# Substitutions in a minibinder against an ABM domain-containing protein

Target, an ABM domain-containing protein: MESGRILTEVGAVVPADRRAALESAYRRLVDGPLPDGLLHTRLLRAEGGHWRIQTLWRDRAALDAMRAQPEPPAAPRLFREAGAEPTLTVLEVVAER

Starting binder, 85 residues: SAEEYRRARRLVEERGLFPEARELAERFLENEGAVREYAERARRDEAAFAIFLIALDFVLFLGRNPEQGRRILRRARRVWEELQR

This is the structural model for those sequences.
């Protein structure tokens, strides 16, 4: 039923002294307007200074519409503004509960 | 380099250069050799540098797949390091 959902994961290693700035920027971003078809997003922290911004998109068309916007995607920007180099992984959701 | 990125983004936004940055990203996706060519200009021109940095954000999401984007970003970093003194 929910087949076709796409998860994008933008990740980076973020310096410890940039944590607060990253968190604040993320909160400001999600408090504002969000792309159509974005179902939810999360900011995640792991060991070793690794961070991820996960975004669940309704389907590939929703993701493609975001990619067509005149400005670059927001998640990489947040990491670059924190002094980190972002990476991208794109996943299809095949099952969830 | 966070301060460099923020300056670059402000310049691109204020001058309306997002279309130029997207076009550059599309050029990189078509021909990865263009990265070195443009990086040499970006080293000497503030507006070109800003466009270059923002193009890399577009490349991350615009490629046929994330691997294409990652390869271009790795090339950009390598080229930029080679051009530094």
């Amino acid at each position: 039923m929910e087949s076709g959902r796409i998860l994008t994961e933008v990740g980076a290693v973020v310096p410890a002294d940039r944590r607060a700035a990253l968190e604040s920027a993320y909160r400001r971003l999600v408090d504002g307007p969000l792309p159509d078809g974005l179902l939810h997003t999360r900011l995640l922290r792991a060991e070793g200074g690794h961070w991820r911004i996960q975004t669940l998109w309704r389907d590939r068309a929703a993701l493609d519409a975001m990619r067509a916007q005149p400005e670059p995607p927001a998640a990489p920007r947040l990491f670059r503004e924190a002094g980190a180099e972002p990476t991208l992984t794109v996943l299809e959701v095949v099952a969830e509960r | 380099s966070a301060e460099e990125y923020r300056r670059a983004r402000r310049l691109v936004e204020e001058r309306g250069l997002f279309p130029e940055a997207r076009e550059l990203a599309e050029r990189f996706l078509e021909n990865e050799g263009a990265v070195r060519e443009y990086a040499e200009r970006a080293r000497r021109d503030e507006a070109a540098f800003a466009i270059f940095l923002i193009a890399l954000d577009f490349v991350l999401f615009l490629g046929r797949n994330p691997e294409q984007g990652r390869r271009i970003l790795r090339r950009a970093r390598r080229v930029w390091e080679e051009l530094q003194r």

The target site comprised a proline-rich loop (Pro70 to Pro73), a hydrophobic patch around Val10, Met66, Pro76 and Leu88, and a charged helical face bearing Arg77, Arg80 and Glu81. Binder helix 4 lay across the loop and patch, helices 2 and 5 touched their margins, and helix 1 met the charged face.

All structures and binding effects here were computed, so experiments could give different results. Each variant was made from the best design so far, called the parent, and its substitutions were carried forward only if it improved on that parent.

## 1. Binder positions 2, 6 and 58

Changing alanine 2 to valine, arginine 6 to histidine and phenylalanine 58 to aspartate was predicted to weaken binding greatly. No reliable complex emerged. Phe58 had rested against target Pro70, Glu71 and Pro72, so aspartate plausibly sacrificed ring packing while bringing negative charge near a glutamate, although its effect was not isolated.

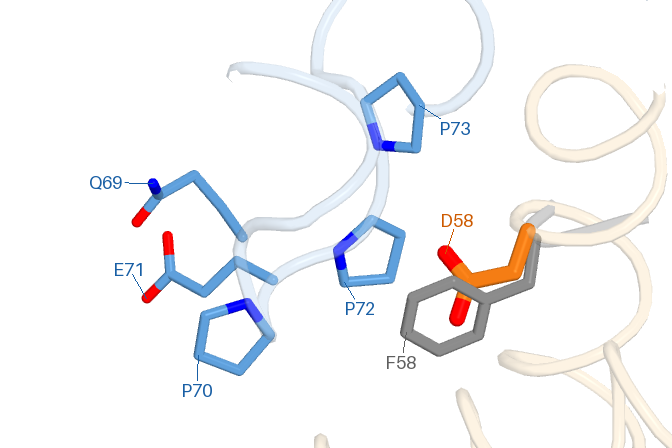
Phenylalanine 58 to aspartate beside target Gln69 to Pro73, with the old side chain gray, the new one orange and target residues blue. Here and below, any dashes link polar atoms that lie close in one sampled model; the text goes by what most predictions agree on, which may be fewer bonds.

## 2. Binder positions 9, 61 and 70

Arginine 9 to phenylalanine, phenylalanine 61 to tryptophan and arginine 70 to glycine together weakened predicted binding. Phe9 gained packing against target Pro72 but gave up the salt bridge to Glu71. The larger Trp61 stayed in the hydrophobic patch and reached target Thr8 and Leu63. Hydrogen bonds from binder position 70 to target Leu88 and from binder Gly63 to target Arg67 disappeared, suggesting that the added packing did not repay the polar losses.

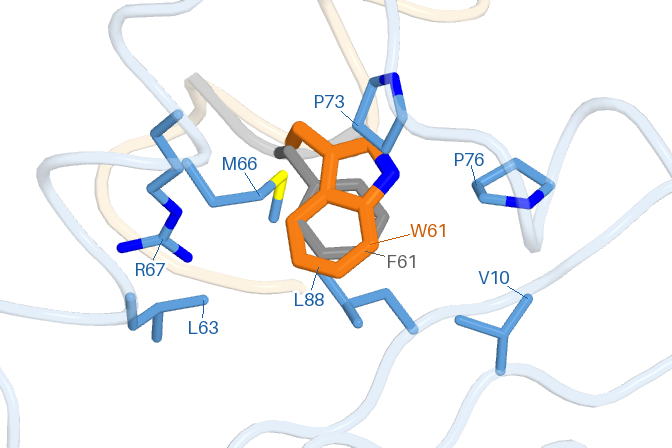
Phenylalanine 61 to tryptophan among target Val10, Leu63, Met66 and Leu88.

## 3. Binder positions 5, 6 and 60

This variant combined tyrosine 5 to glutamate, arginine 6 to tyrosine and leucine 60 to serine, and modelled binding weakened sharply. Leu60 had spanned target Pro76, Pro86, Thr87 and Leu88, whereas the small, polar serine reached only Pro76. Glu5 formed a salt bridge with target Arg80, but position 6 lost its hydrogen bond to the target Glu81 backbone, and binder Arg9 no longer paired with target Glu71.

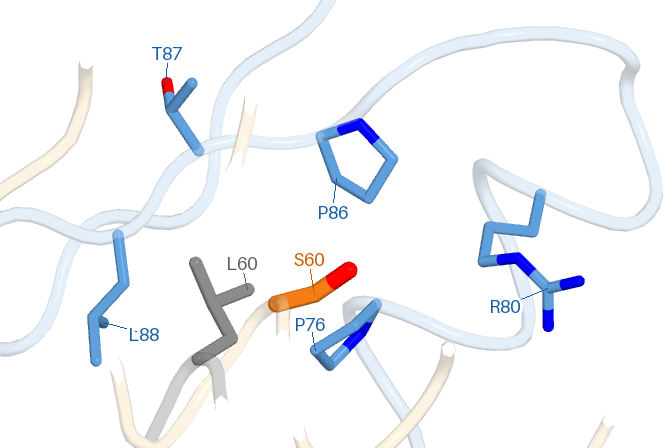
Leucine 60 to serine near target Pro76, Pro86, Thr87 and Leu88.

## 4. Binder positions 5, 58 and 60

Tyrosine 5 to alanine, phenylalanine 58 to arginine and leucine 60 to proline were predicted to weaken binding severely. The binder could not be placed with confidence. The original side chains had covered the target's charged face, loop and hydrophobic patch, respectively. Proline, which lacks a backbone amide hydrogen, may also have distorted helix 4.

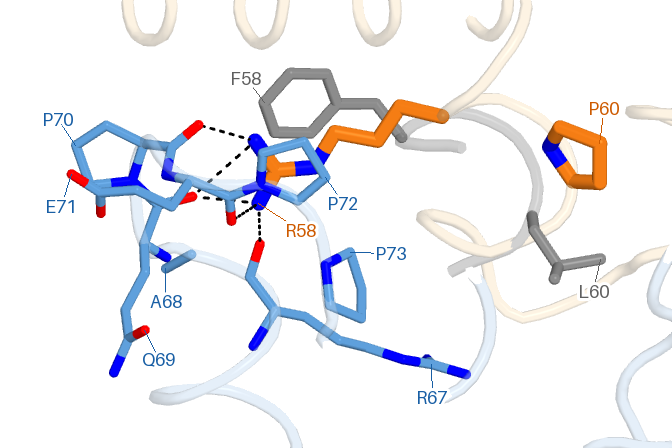
Phenylalanine 58 to arginine and leucine 60 to proline, with target Arg67 to Pro73.

## 5. Binder positions 9, 58 and 66

With arginine 9 to tryptophan, phenylalanine 58 to leucine and proline 66 to valine, computed binding was far weaker. The arrangement of the complex became uncertain. In the parent, Arg9 had paired with target Glu71, Phe58 had covered the target loop, and Pro66 had touched target Leu88 and Val90. Disturbing any of these could have contributed.

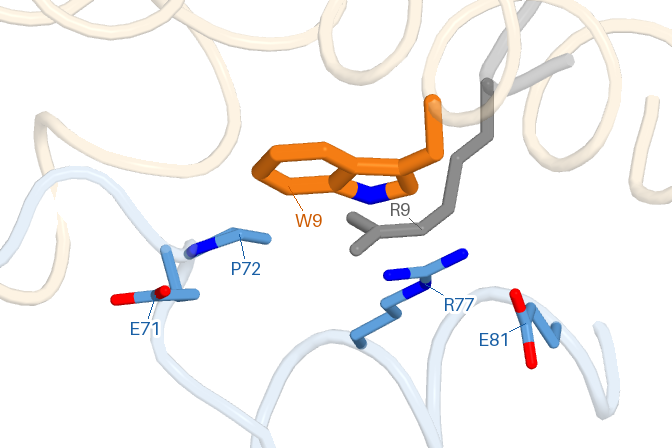
Arginine 9 to tryptophan near target Glu71, Pro72, Arg77 and Glu81.

## 6. Binder position 9

Arginine 9 to tryptophan, made alone, was predicted to weaken binding greatly. It gave no dependable binding geometry. Tryptophan cannot reproduce the salt bridge to target Glu71, so the starting design may have relied on that pairing or been unable to accommodate the bulky ring.

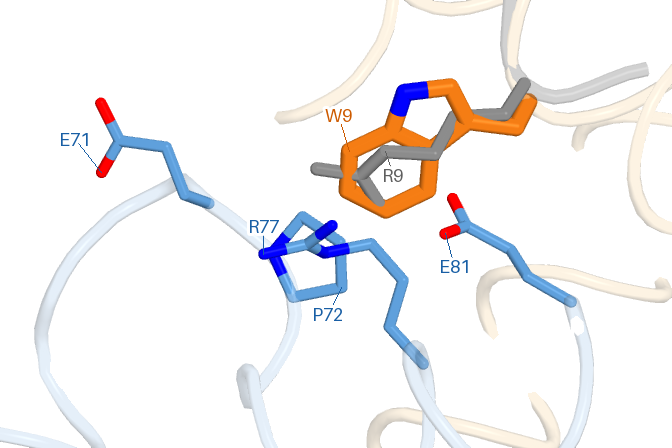
The single substitution of arginine 9 to tryptophan, with target Glu71, Pro72, Arg77 and Glu81.

## 7. Binder positions 57, 62 and 73

Changing aspartate 57 to proline, leucine 62 to proline and leucine 73 to asparagine left predicted binding much weaker. The new contacts could not be established. Asp57 had formed a salt bridge with target Arg80 and Leu62 had leaned on target Arg67, while Leu73 had only grazed the target. The prolines probably disrupted helix 4 as well as removing useful side chains.

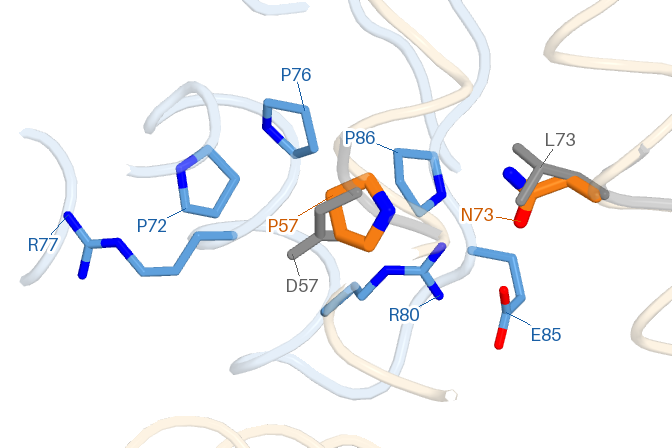
Aspartate 57 to proline and leucine 73 to asparagine, overlaid on the parent's pose near target Pro72, Arg80 and Pro86.

## 8. Binder position 56

The substitution of leucine 56 to glutamate was predicted to strengthen binding. Leucine had made only glancing contact with target Arg80, whereas glutamate formed a salt bridge with it. Next to binder Asp57, the new carboxylate created an acidic stretch of helix 4 that probably complemented the arginine's positive charge. This variant became the parent.

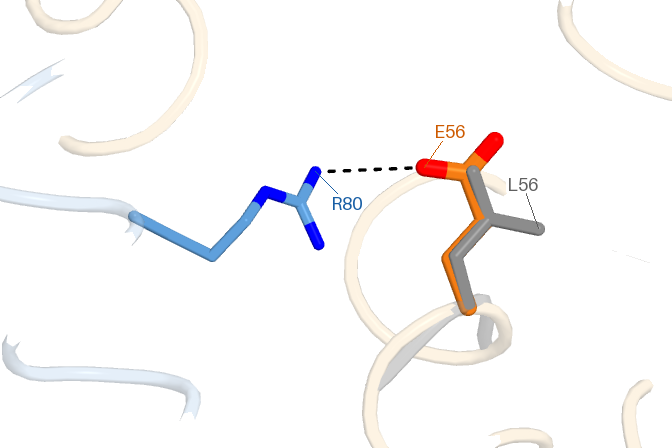
Leucine 56 to glutamate beside target Arg80.

## 9. Binder positions 5, 60 and 61

Tyrosine 5 to glutamate, leucine 60 to tyrosine and phenylalanine 61 to tryptophan sharply weakened modelled binding. No trustworthy placement was found. Leu60 and Phe61 had both packed against target Pro76 and Leu88, so enlarging them together may have crowded the patch. The variant also lacked the Tyr5 ring that had covered the target's charged face.

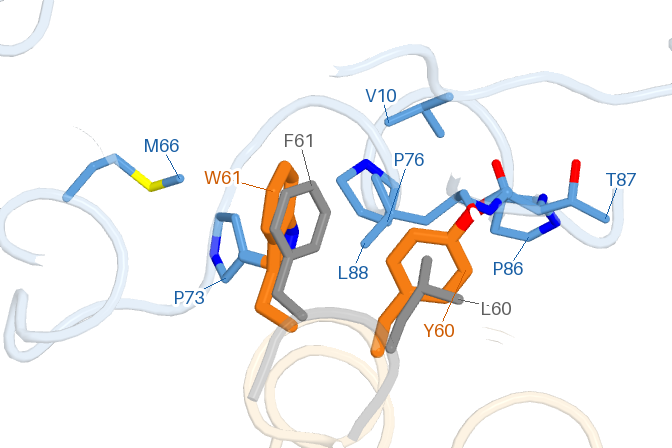
Phenylalanine 61 to tryptophan and leucine 60 to tyrosine near target Val10, Met66, Pro76 and Leu88.

## 10. Binder positions 5, 22 and 61

Combining tyrosine 5 to tryptophan, arginine 22 to tyrosine and phenylalanine 61 to threonine was expected to weaken binding greatly. The binder's position was left unresolved. Arg22 had donated hydrogen bonds to the backbone of target Arg67 and Gln69, a pattern tyrosine would struggle to match. Threonine was probably too small to fill the space left by Phe61.

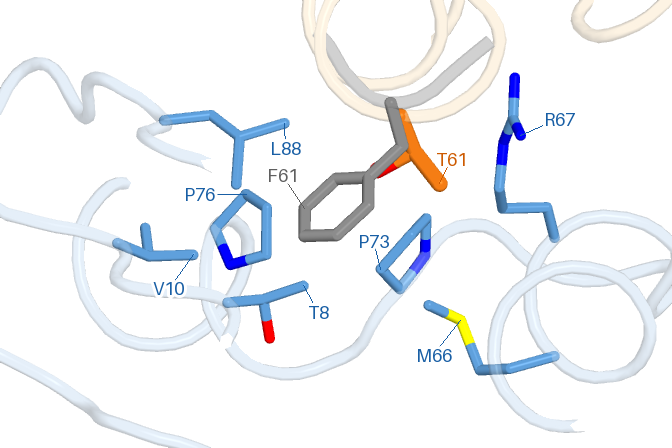
Phenylalanine 61 to threonine, overlaid on the parent's pose among target Val10, Met66, Pro73 and Leu88.

## 11. Binder positions 2, 57 and 61

Alanine 2 to leucine, aspartate 57 to histidine and phenylalanine 61 to tryptophan made predicted binding far weaker. The complex was too uncertain to interpret. Ala2 had been peripheral, while histidine removed a negative charge that had paired with target Arg80. Trp61 had again appeared in an unfavorable combination, but had not been tested alone.

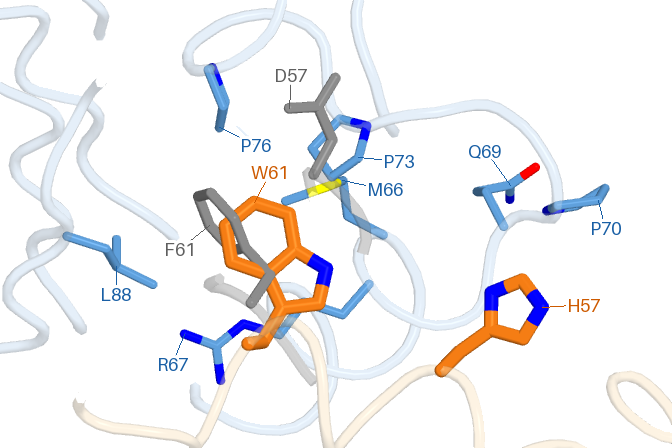
Phenylalanine 61 to tryptophan and aspartate 57 to histidine, with target Met66, Arg67, Pro73 and Pro76.

## 12. Binder position 5

On its own, tyrosine 5 to aspartate was predicted to weaken binding severely. Tyrosine had lain across target Arg77, Arg80 and Glu81, but aspartate touched only the like-charged Glu81. Binder Arg9 also lost its salt bridge to target Glu71, and new packing by helix 4 did not compensate. Despite the nearby arginines, this position appeared to need a broad ring more than a negative charge.

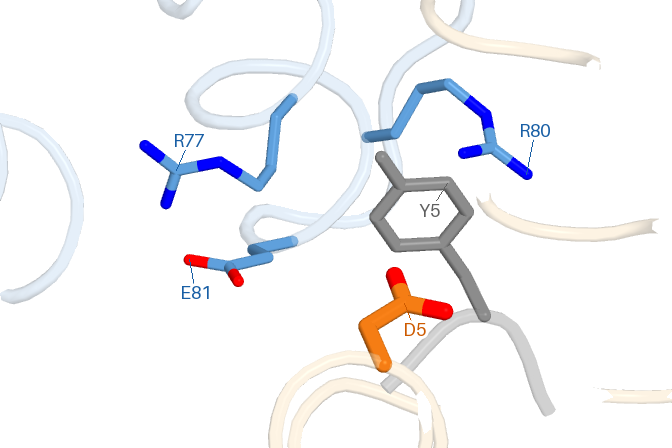
Tyrosine 5 to aspartate opposite target Arg77, Arg80 and Glu81.

## 13. Binder positions 58, 61 and 70

Phenylalanine 58 to asparagine, phenylalanine 61 to tyrosine and arginine 70 to leucine weakened computed binding. Asn58 merely brushed the target loop on which the ring had rested. Tyr61 preserved most of the hydrophobic contacts but lost target Val10. Leu70 touched target Thr87 instead of hydrogen bonding to the Leu88 backbone. The individual costs could not be separated.

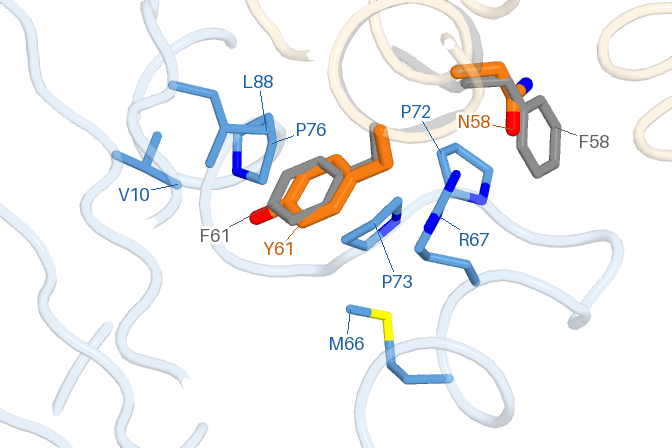
Phenylalanine 61 to tyrosine and phenylalanine 58 to asparagine near target Val10, Met66, Pro72 and Pro73.

## 14. Binder position 56

Changing glutamate 56 to phenylalanine was predicted to weaken binding. The salt bridge with target Arg80 gave way to marginal contact, and binder Ile54 lost its packing against target Pro72. With both leucine and phenylalanine faring worse than glutamate, charge seemed more useful here than hydrophobic bulk.

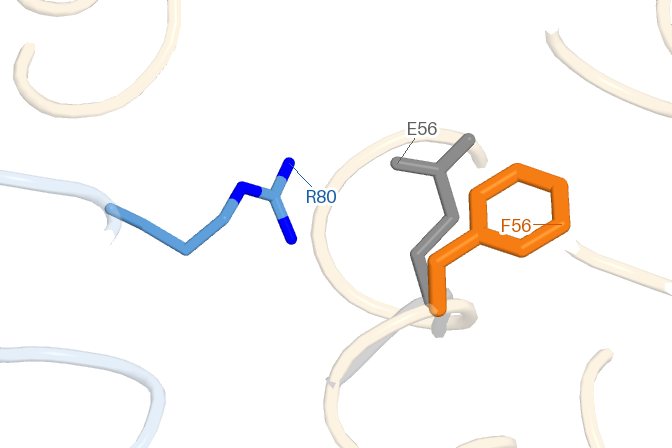
Glutamate 56 to phenylalanine beside target Arg80.

## 15. Binder positions 9, 26 and 47

Arginine 9 to tryptophan, glutamate 26 to leucine and alanine 47 to glutamate together strengthened predicted binding, and this variant became the parent. Trp9 packed against target Pro72 and Arg77, giving up the Glu71 salt bridge but removing a positive charge from beside Arg77. Positions 26 (helix 2) and 47 (helix 4) had no persistent target contact before or after.

The same tryptophan had been strongly unfavorable in variant 6, which lacked Leu26, Glu47 and Glu56. Its effect apparently depended on that background, but the contacts did not explain the reversal.

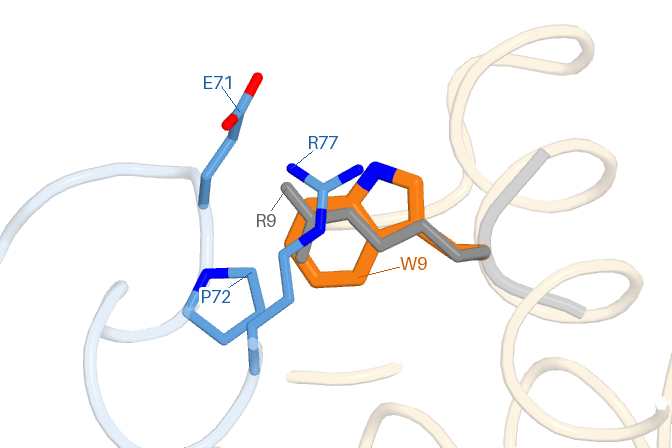
Arginine 9 to tryptophan beside target Glu71, Pro72 and Arg77.

## 16. Binder position 5

Tyrosine 5 to asparagine was predicted to weaken binding greatly. Asparagine retained contact with target Arg80 but not with Arg77 or Glu81, and the binder's own Arg77 came close to the like-charged target Arg80. Because a neutral replacement fared poorly, as aspartate had, lost aromatic surface was a likelier common cause than charge.

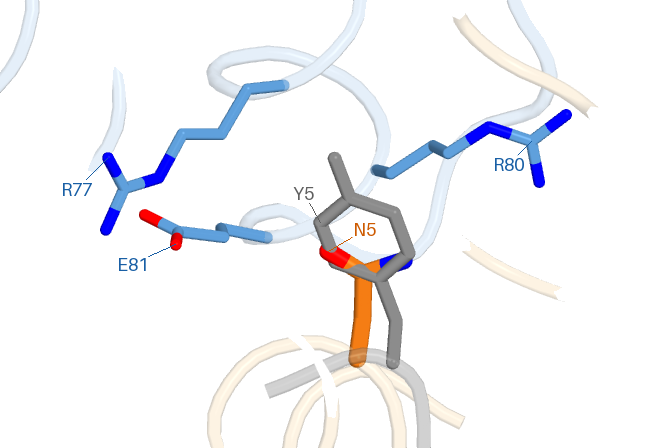
Tyrosine 5 to asparagine opposite target Arg77, Arg80 and Glu81.

## 17. Binder positions 18, 54 and 70

With phenylalanine 18 to tyrosine, isoleucine 54 to leucine and arginine 70 to methionine, modelled binding weakened. Tyr18 extended its loop contacts to target Pro70, but the differently branched Leu54 scarcely reached Pro72. Met70 lay against target Thr87 and could not donate arginine's hydrogen bond to the Leu88 backbone. These losses may have outweighed the added packing.

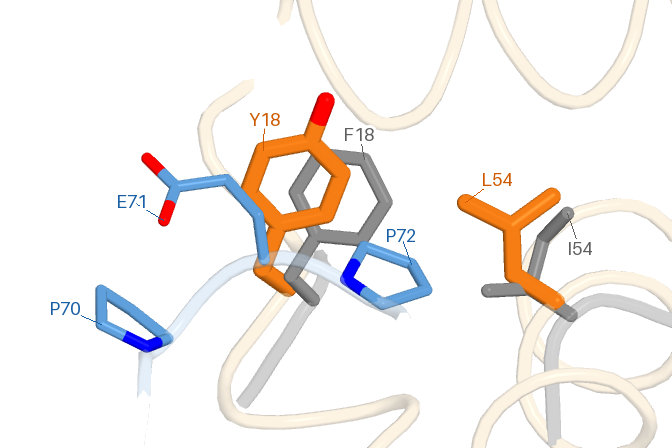
Phenylalanine 18 to tyrosine and isoleucine 54 to leucine around target Pro70, Glu71 and Pro72.

## 18. Binder position 61

The single substitution of phenylalanine 61 to arginine made predicted binding much weaker. Arginine formed hydrogen bonds to the backbone of target Arg67, Gln69 and Glu71, but abandoned Val10, Met66, Pro76 and Leu88. The neighboring binder Leu62 also lost its hold on target Arg67. New polar contacts were apparently a poor exchange for filling the hydrophobic patch.

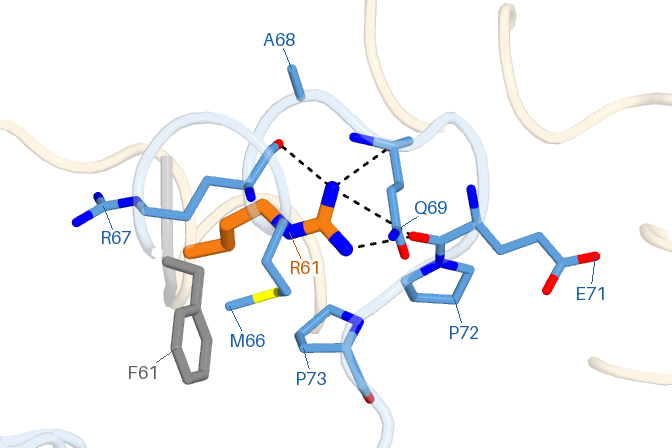
Phenylalanine 61 to arginine with target Met66, Arg67, Gln69, Glu71 and Pro73.

## 19. Binder positions 2, 5 and 61

Alanine 2 to asparagine, tyrosine 5 to glutamate and phenylalanine 61 to aspartate were predicted to weaken binding sharply. Asn2 touched target Glu81, and Glu5 and Asp61 formed salt bridges with target Arg80 and Arg67, respectively. However, most of the aromatic packing at positions 5 and 61 vanished, a likely cause given the single substitutions at those sites.

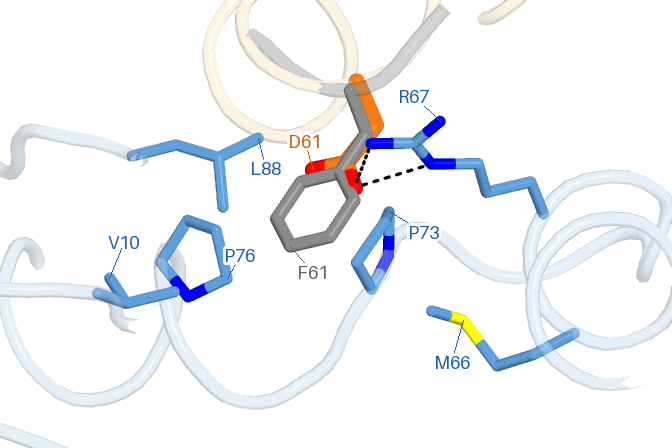
Phenylalanine 61 to aspartate among target Val10, Met66, Arg67, Pro73 and Leu88.

## The final design and the target's preferences

Variant 15 was the best design overall: SAEEYRRAWRLVEERGLFPEARELALRFLENEGAVREYAERARRDEEAFAIFLIAEDFVLFLGRNPEQGRRILRRARRVWEELQR

It carried arginine 9 to tryptophan, glutamate 26 to leucine, alanine 47 to glutamate and leucine 56 to glutamate. Its interface was modelled with confidence, and its predicted binding was far stronger than that of the starting design.

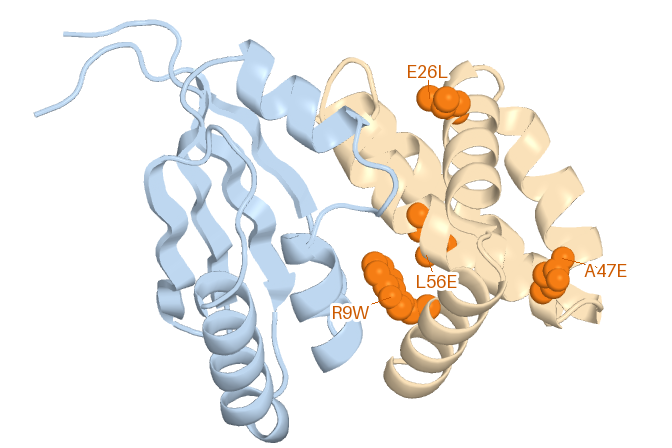
The final complex, with the target pale blue, the binder pale orange and side chains that differ from the start as orange spheres.

The predictions favored a binder anchored by aromatic side chains, with phenylalanine at position 61 in the target's hydrophobic patch and tyrosine at position 5 across its charged face. They also favored glutamate at position 56, joining binder Asp57 opposite target Arg80. Single substitutions supported the choices at positions 5, 56 and 61.

Less directly, the combined substitutions favored keeping binder Leu60 against the patch, Ile54 and Phe58 against target Pro72, and Arg22 and Arg70 as hydrogen bond donors to the target backbone. Tryptophan at position 9 was favored only in the company of Leu26, Glu47 and Glu56.

The predictions argued against prolines in helix 4, against the tested combinations that enlarged positions 60 or 61, and above all against replacing the aromatic anchors with polar or charged residues, even when these formed new hydrogen bonds or salt bridges. Added charge helped most clearly where it met an opposite charge and displaced little packing.